Interviewer: The target is the protein component of ribonuclease P from Bacteroidota, or possibly one domain of it: MWIEKTIPIKMNKVSTLNRLKGKELIDALFRKGTVRRSKHLLLKVLEAKESETVLYVGVSVPKRNFKRAVDRNKIKRQLRIALKNAEENIPFSGACMLIYTGRKHPLTSELVEGVKELFGQSNSVD

The starting design is a 69-residue minibinder: PSRAERELRVSTTAILIEAFIEAVDEPEDKRRLARELISVMEEAAIEFRHNPRMRRLVRIMMKIARGYL

Folding the sequences together gives this model.
Amino acid sequence: MWIEKTIPIKMNKVSTLNRLKGKELIDALFRKGTVRRSKHLLLKVLEAKESETVLYVGVSVPKRNFKRAVDRNKIKRQLRIALKNAEENIPFSGACMLIYTGRKHPLTSELVEGVKELFGQSNSVD
Amino acid sequence: PSRAERELRVSTTAILIEAFIEAVDEPEDKRRLARELISVMEEAAIEFRHNPRMRRLVRIMMKIARGYL
């Protein structure tokens, strides 16, 4: 008899984006993570084991490029929206830091395209 | 690598370090990272004292780190 078994299908695909927190995880990302680049974005990535389904994400905007906090916070919000829009395209879990490196206020659509590009790269050459 | 490419790498390093210090929640942990960075940068300042681009990077990174003390 065939058991119509719905073996619990473990999805290795990212199912949740959480904010990056915790000294140990941040330190591991900084020391062991690999860098990916697109036009105005940097992404530092530490991939987790296949069984993990959460990606911990930090966003950053350099003070040297945007001196006013209100401008940095606006761009950080845009980065989070871009991550949400690209969520289904994220091929790994673990931890990452997404950094806007441009000097002008971006369009959110430009950030979405850049984020999708970054997540589509495999481990880049340092 | 081109001059522009080297400048990008220096700027990238400074941007990454700021992002990681900012990501740490506890103020004492931020200060600890900043002190470690200052120590490394003091060593780099001696080692690379004849390299104008490295001197500029060290100055930028020291300024960033001091902002977290």
């Amino acid at each position: 008899m065939w058991i119509e078994k719905t073996i619990p299908i473990k999805m290795n695909k990212v199912s949740t984006l959480n904010r990056l927190k915790g000294k140990e995880l941040i330190d591991a990302l900084f020391r062991k993570g690999t860098v990916r680049r697109s036009k105005h974005l940097l992404l530092k990535v530490l991939e987790a084991k296949e069984s993990e389904t959460v990606l911990y994400v930090g966003v950053s905007v350099p003070k040297r490029n945007f001196k006013r906090a209100v401008d940095r916070n606006k761009i950080k919000r845009q980065l989070r929206i871009a991550l949400k829009n690209a969520e289904e395209n994220i091929p790994f879990s673990g931890a990452c830091m997404l950094i806007y490196t441009g000097r002008k206020h971006p369009l959110t659509s430009e950030l979405v395209e850049g984020v999708k590009e970054l997540f589509g790269q495999s481990n880049s050459v340092d | 690598p081109s001059r522009a490419e080297r400048e990008l790498r220096v700027s990238t390093t400074a941007i990454l370090i700021e992002a990681f210090i900012e990501a740490v929640d506890e103020p004492e942990d931020k200060r600890r990272l900043a002190r470690e960075l200052i120590s490394v940068m003091e060593e780099a300042a001696i080692e690379f004292r004849h390299n104008p681009r490295m001197r500029r990077l060290v100055r930028i990174m020291m300024k960033i780190a001091r902002g977290y003390l």

Where do they meet?

Designer: The binder's first helix lies across a hydrophobic patch of the target, formed by Ile26, Leu29 and Phe30 on a helix and Leu42, Met97 and Ile99 on strands. Around it are the target's positively charged Lys23, Arg37, Lys44, Lys63 and Arg64. All structures and binding changes here are computed predictions, not measurements.

Interviewer: Take Thr12→Ala with Asp29→Ser. Thr12 rests on target Leu42, and Asp29 forms a salt bridge with target Lys23. Upgrade or downgrade?

Designer: Neither; a predicted sideways move. Both new residues only graze the target, but binder Glu36 takes up a salt bridge with Lys23, which may compensate.

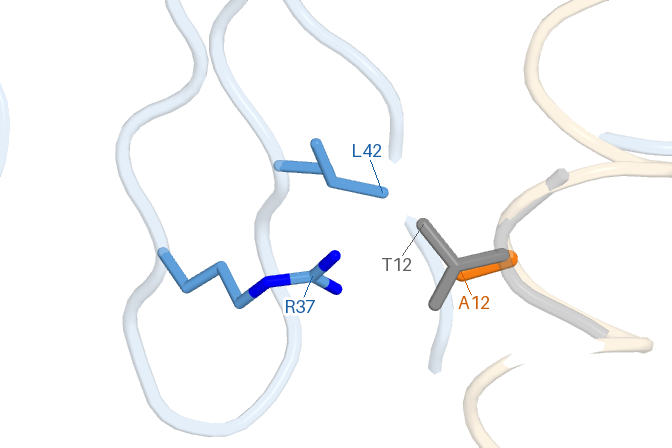
Thr12→Ala beside target Arg37 and Leu42, with the old side chain gray, the new one orange and target residues blue. Throughout, dashed lines are the polar contacts of just the one model drawn; some don't hold up in repeat predictions, and the text doesn't count them.

Interviewer: Next, Leu16→Phe and Ala23→Ser, which touch target Ile99 and Ile26 respectively. Does this mutant bind worse than the starting design?

Designer: No, it is predicted to bind about the same. Phe16 also reaches target Phe30, Val35 and Lys44, but Ser23 makes scant contact and binder Asp29 loses its salt bridge. Gains and losses may cancel.

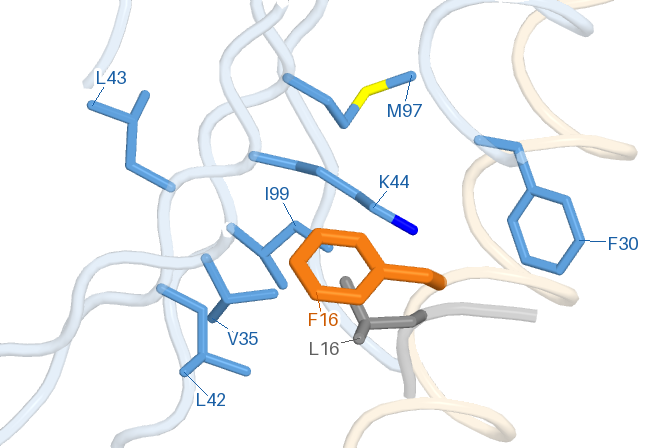
Leu16→Phe among target Phe30, Val35, Lys44 and Ile99.

Interviewer: Thr12→Asp and Leu16→Ile change the residues lying on target Leu42 and Ile99. Should I worry?

Designer: No, predicted binding holds steady. Asp12 adds a salt bridge to target Arg37, and Ile16 shifts onto target Phe30 and Leu42. Binder Asp29 again loses its bridge, perhaps offsetting the new one.

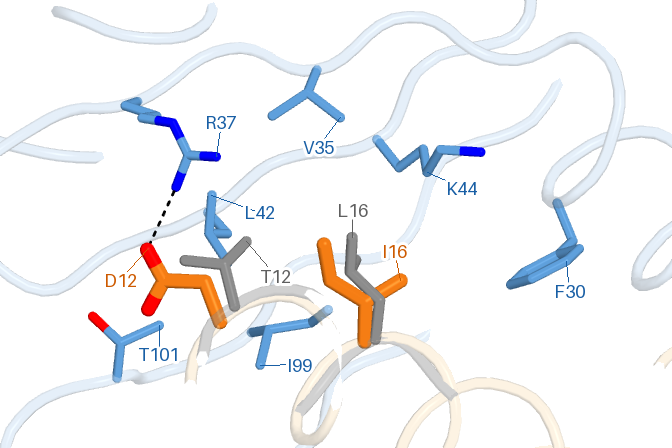
Thr12→Asp and Leu16→Ile near target Phe30, Arg37 and Leu42.

Interviewer: What about Glu22→Asp with Tyr68→Glu? Glu22 pairs with target Lys63, which Tyr68 just brushes. Up or down?

Designer: Level, in the model. The shorter Asp22 hardly reaches Lys63, and Glu68 finds no lasting partner. That salt bridge seems dispensable, though contacts also shuffle elsewhere.

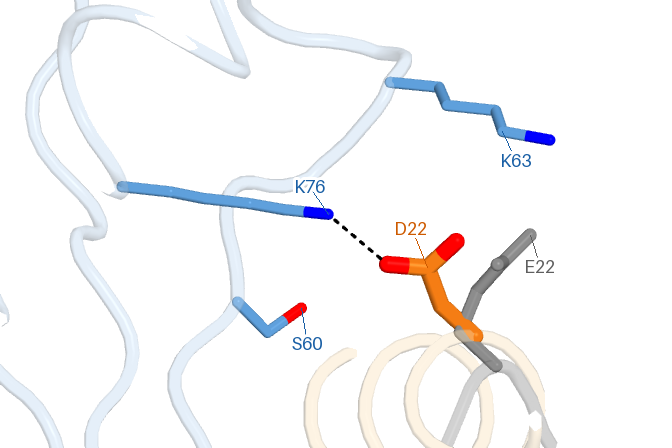
Glu22→Asp near target Ser60, Lys63 and Lys76.

Interviewer: Now Glu18→Phe and Phe20→Val. Glu18 hydrogen-bonds to the backbone of target Lys63, and Phe20 nestles among target Ile26, Leu29, Phe30, Lys44 and Met97. Is binding weaker?

Designer: Yes, it is predicted to be, and the model cannot place the binder reliably. Phenylalanine's side chain cannot make that hydrogen bond, and valine is much smaller than the ring it replaces. Either could be responsible.

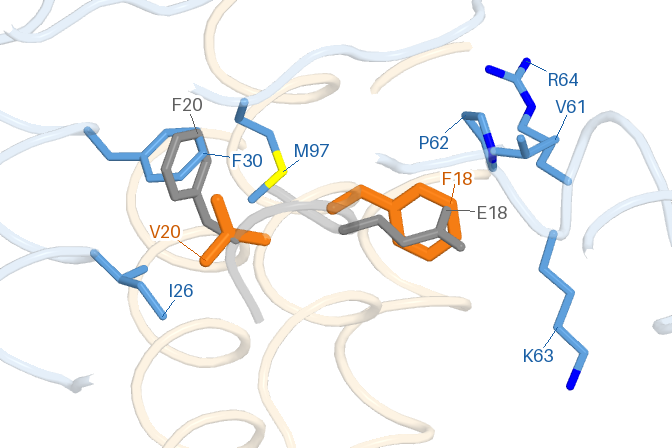
Glu18→Phe and Phe20→Val with target Ile26, Phe30, Lys63 and Met97.

Interviewer: In Arg9→Gln with Asp25→Glu, Arg9 has no stable target contact, and Asp25, in a loop, skims target Lys21. Any cause for concern?

Designer: No, predicted binding improves, making this the best design so far, and both mutations carry forward. Gln9 still has no steady partner, while the longer Glu25 lies against Lys21. The binder's Leu8, Ile15 and Leu16 gain contacts too. Removing a positive charge may suit this basic site, but the two effects cannot be separated.

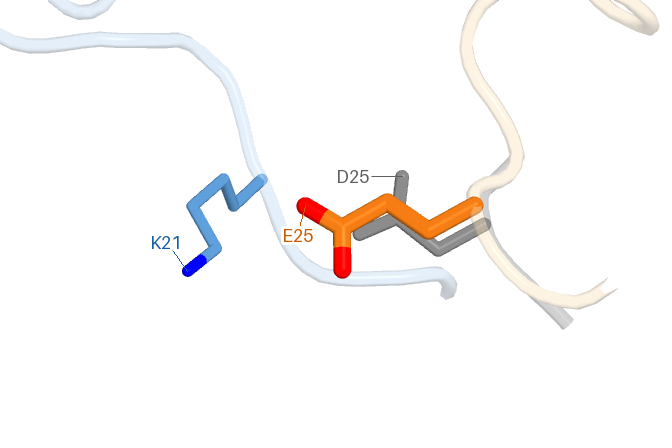
Asp25→Glu beside target Lys21.

Interviewer: From there, Thr12→Ile and Glu25→Met. Thr12 now hydrogen-bonds to target Arg37 as well as touching Leu42, and Glu25 meets target Lys21. Better or worse?

Designer: Worse, by prediction, with no dependable binding pose. Both mutations put hydrophobic groups beside positive charges. Since alanine at 12 is tolerated earlier, I suspect isoleucine's bulk or the loss of Glu25 more than the missing hydroxyl.

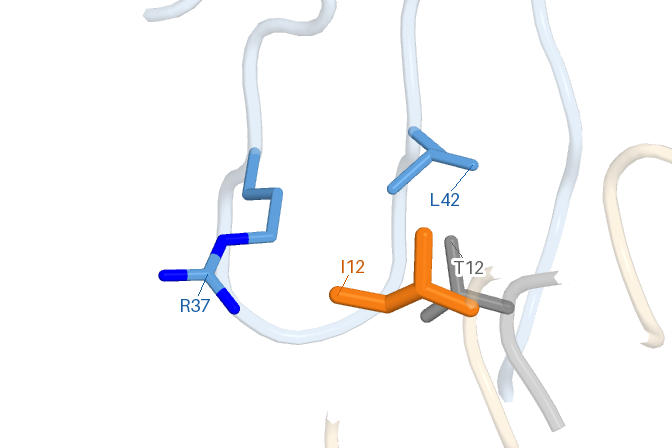
Thr12→Ile next to target Arg37 and Leu42.

Interviewer: Consider Glu18→Tyr with Phe20→Leu. Glu18 sits against target Pro62 and Lys63, and Phe20 against target Ile26 and Phe30. Does it fall behind the best design so far?

Designer: Yes, computed binding drops, and the pose is uncertain. Leucine keeps position 20 hydrophobic, but probably fills less of the patch, and tyrosine removes the negative charge beside Lys63.

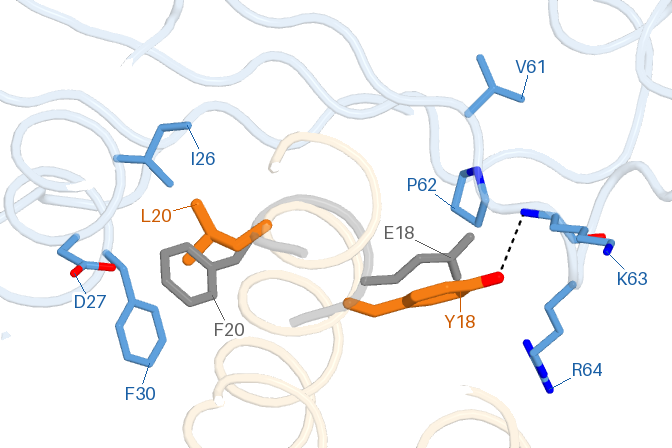
Glu18→Tyr and Phe20→Leu with target Ile26, Phe30, Pro62 and Lys63.

Interviewer: Suppose Phe20→Leu comes with Ala19→Asn instead, where Ala19 touches target Ile99. Could that wreck binding?

Designer: Yes, binding is predicted to be far worse, with no trustworthy pose. Asparagine likely crowds a polar group into a snug hydrophobic spot, although Leu20 may share the blame.

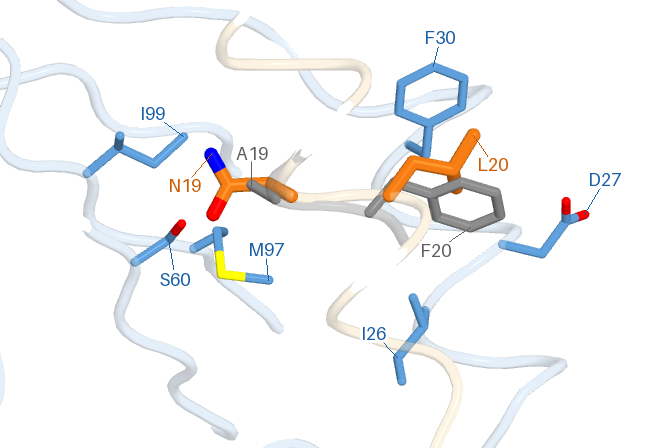
Ala19→Asn and Phe20→Leu, laid onto the earlier design's pose, near target Ile26, Phe30, Met97 and Ile99.

Interviewer: Then Ile15→Asp with Glu22→Asp. Ile15 contacts target Pro62, Ile99 and Thr101, and Glu22 bridges to target Lys63. Gain or loss?

Designer: Neither, the model says. Asp15 trades that packing for a salt bridge with target Arg64, while Asp22 loses its hold on Lys63. The exchanges apparently balance.

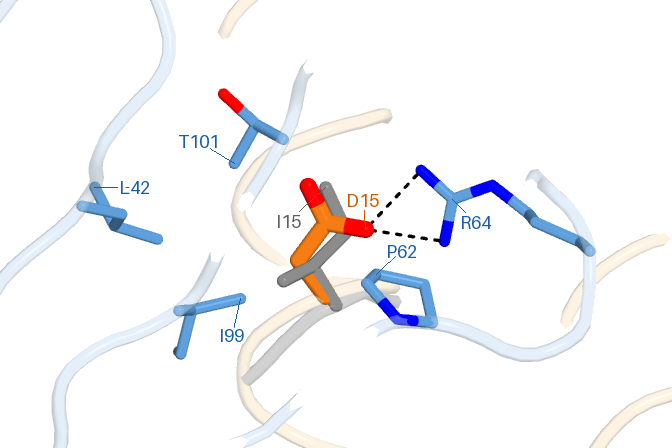
Ile15→Asp among target Pro62, Arg64, Ile99 and Thr101.

Interviewer: Glu18→Arg and Phe20→Met replace the backbone hydrogen bond to target Lys63 and the ring on target Ile26 and Phe30. Is this a poorer binder?

Designer: Yes, predicted binding is weaker. Met20 keeps both contacts, but Arg18 has no steady ones, and binder Ile15 slips off target Pro62 and Thr101. Repulsion between Arg18 and the target's Lys63 and Arg64 is a plausible cause.

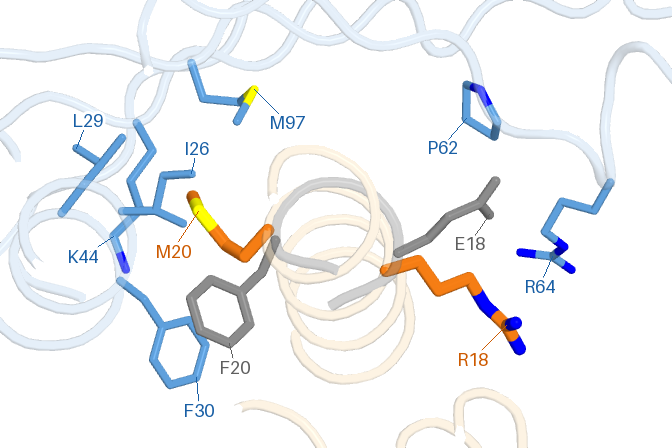
Glu18→Arg and Phe20→Met with target Ile26, Phe30, Pro62 and Arg64.

Interviewer: Leu8→Val and Ala23→Ser alter the residues against target Arg37 and Ile26. Is that risky?

Designer: It seems to leave predicted binding alone. Val8 largely withdraws from Arg37, suggesting that contact matters little, and Ser23 is small enough to stay on Ile26.

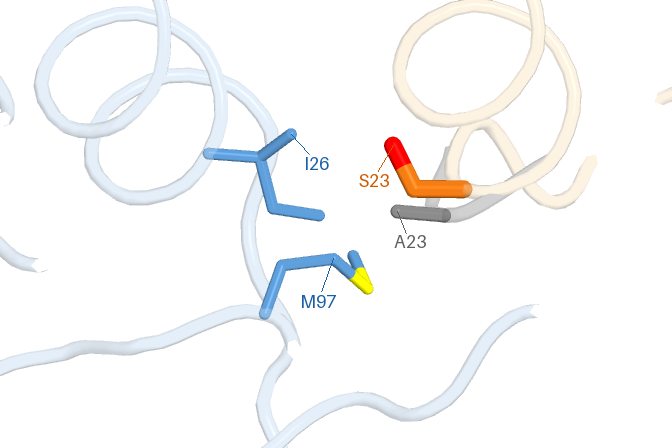
Ala23→Ser near target Ile26 and Met97.

Interviewer: How about Ala14→Pro with Glu18→Lys? Ala14 is at the fringe of target Arg64, and Glu18 holds target Pro62 and Lys63. Step up or step down?

Designer: A predicted step down, without a convincing pose. Proline can break the binding helix, and lysine brings positive charge to an already positive loop. Both are reasonable suspects.

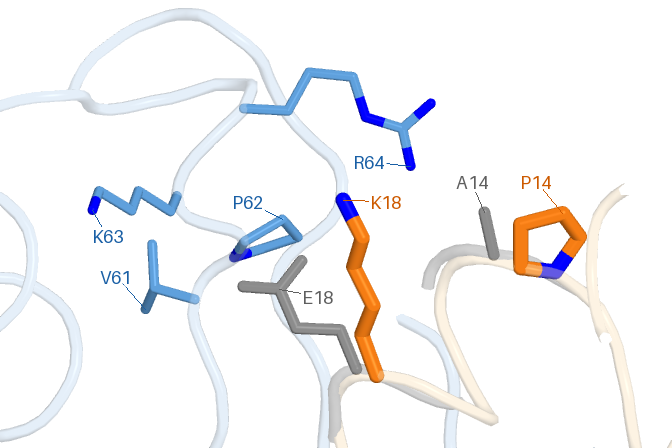
Ala14→Pro and Glu18→Lys facing target Pro62, Lys63 and Arg64.

Interviewer: Now Ile15→Asp with Met61→Glu. Ile15 lies on target Pro62, Ile99 and Thr101, while Met61, on the binder's third helix, has no consistent target contact. Does binding suffer?

Designer: No, it is predicted to be far better. This becomes the best design so far, and both mutations stay. Asp15 touches Pro62, and both new carboxylates form salt bridges with target Arg64, gripping it from two helices. Binder Phe20 also regains target Leu29 and Lys44. Asp15 brings no net gain when paired with Asp22, so Glu61 or the combination may be what counts, but neither is tested alone.

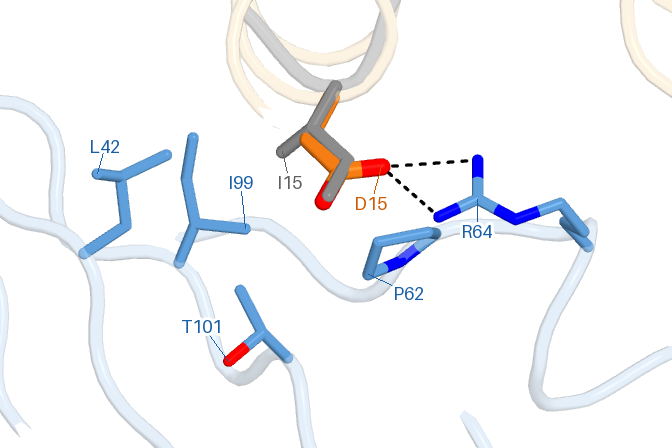
Ile15→Asp beside target Pro62, Arg64 and Ile99.

Interviewer: On that design, Asp15→Asn changes one partner of target Arg64, and Leu16→Glu changes a residue touching target Leu42, Lys44 and Ile99. Should I be uneasy?

Designer: No, computed binding is about the same. Asn15 still hydrogen-bonds to Arg64, and Glu16 swaps hydrophobic packing for a salt bridge with Lys44. Position 16 seems to lie where either chemistry finds a partner.

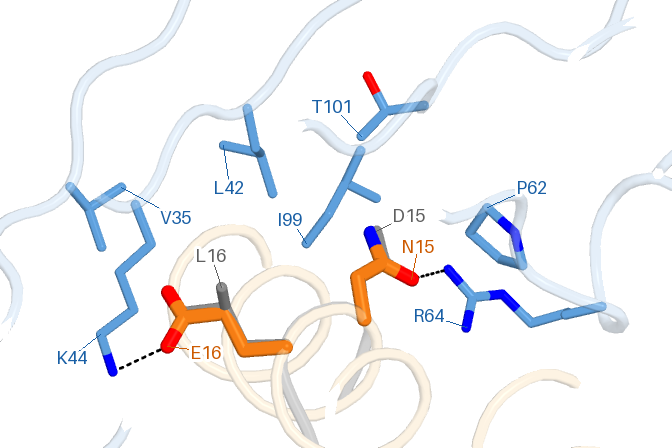
Asp15→Asn and Leu16→Glu with target Leu42, Lys44, Pro62 and Arg64.

Interviewer: Take Phe20→Met with Glu61→Asp. Phe20 spans target Ile26, Leu29, Phe30, Lys44 and Met97, and Glu61 pairs with target Arg64. Upgrade or downgrade?

Designer: A sideways move in the prediction. Asp61 preserves the salt bridge, while Met20 keeps only Phe30, which binder Leu16 now touches too. So the ring is not essential here, which points toward Arg18 as the trouble in the earlier methionine mutant, though the backgrounds differ.

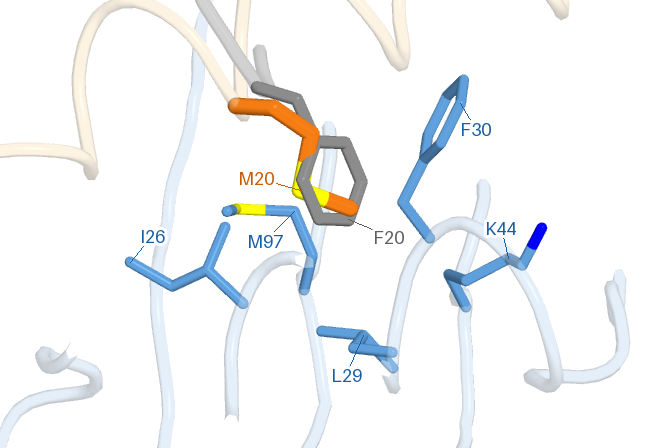
Phe20→Met among target Ile26, Leu29, Phe30, Lys44 and Met97.

Interviewer: And Leu8→Phe with Ser11→Asn? Leu8 leans on target Arg37, and Ser11 only just reaches target Arg64. Any worse than the best design so far?

Designer: No, it is expected to bind about equally. Phe8 stays against Arg37, and Asn11 adds a hydrogen bond to Arg64, which may already have enough partners.

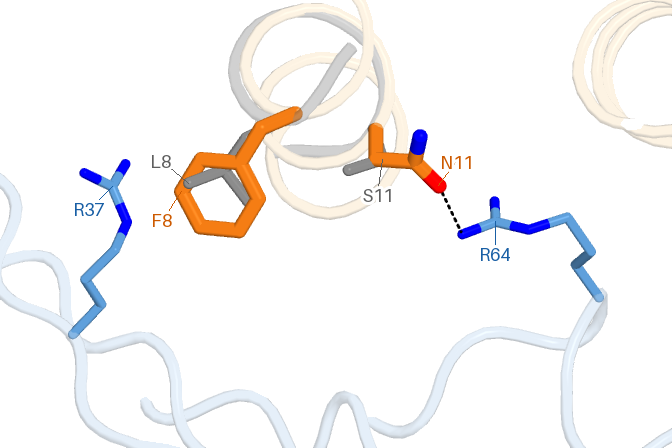
Leu8→Phe and Ser11→Asn with target Arg37 and Arg64.

Interviewer: Which design comes out best overall?

Designer: The one carrying Arg9→Gln, Ile15→Asp, Asp25→Glu and Met61→Glu. It has a confidently modelled interface and is predicted to bind far better than the start: PSRAERELQVSTTADLIEAFIEAVEEPEDKRRLARELISVMEEAAIEFRHNPRMRRLVRIEMKIARGYL

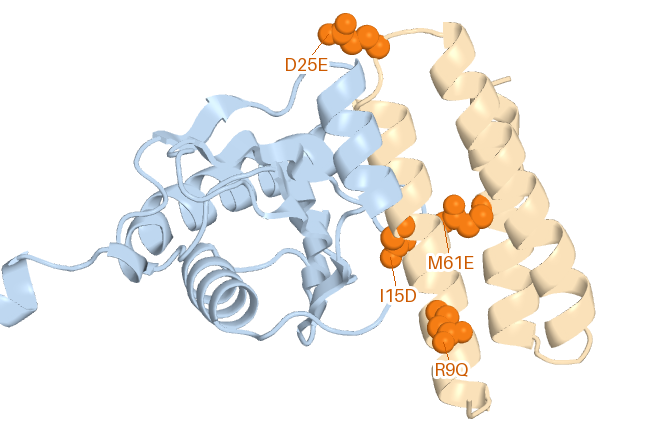
The final complex, with the target pale blue, the binder pale orange and side chains that differ from the start as orange spheres.

Interviewer: So what does this target want from a binder?

Designer: The predictions favor a hydrophobic center with acidic residues around it. At the center, binder position 20 suits phenylalanine, or methionine in the improved design, against target Phe30. Small Ala19 fits over target Ile99, and alanine or serine at 23 sits by target Ile26.

At the rim, they favor an acid at binder position 61 and aspartate or asparagine at 15, both meeting target Arg64. Glu18 looks worth keeping beside target Lys63, since every mutant replacing it fares worse, though always with a second mutation. Binder positions 8, 11, 16, 22 and 29 appear more forgiving.

With the same caution about paired mutations, the predictions argue against positive or aromatic side chains at 18, valine or leucine at 20, asparagine at 19, proline within the binding helix, and hydrophobic replacements at 12 and 25 together.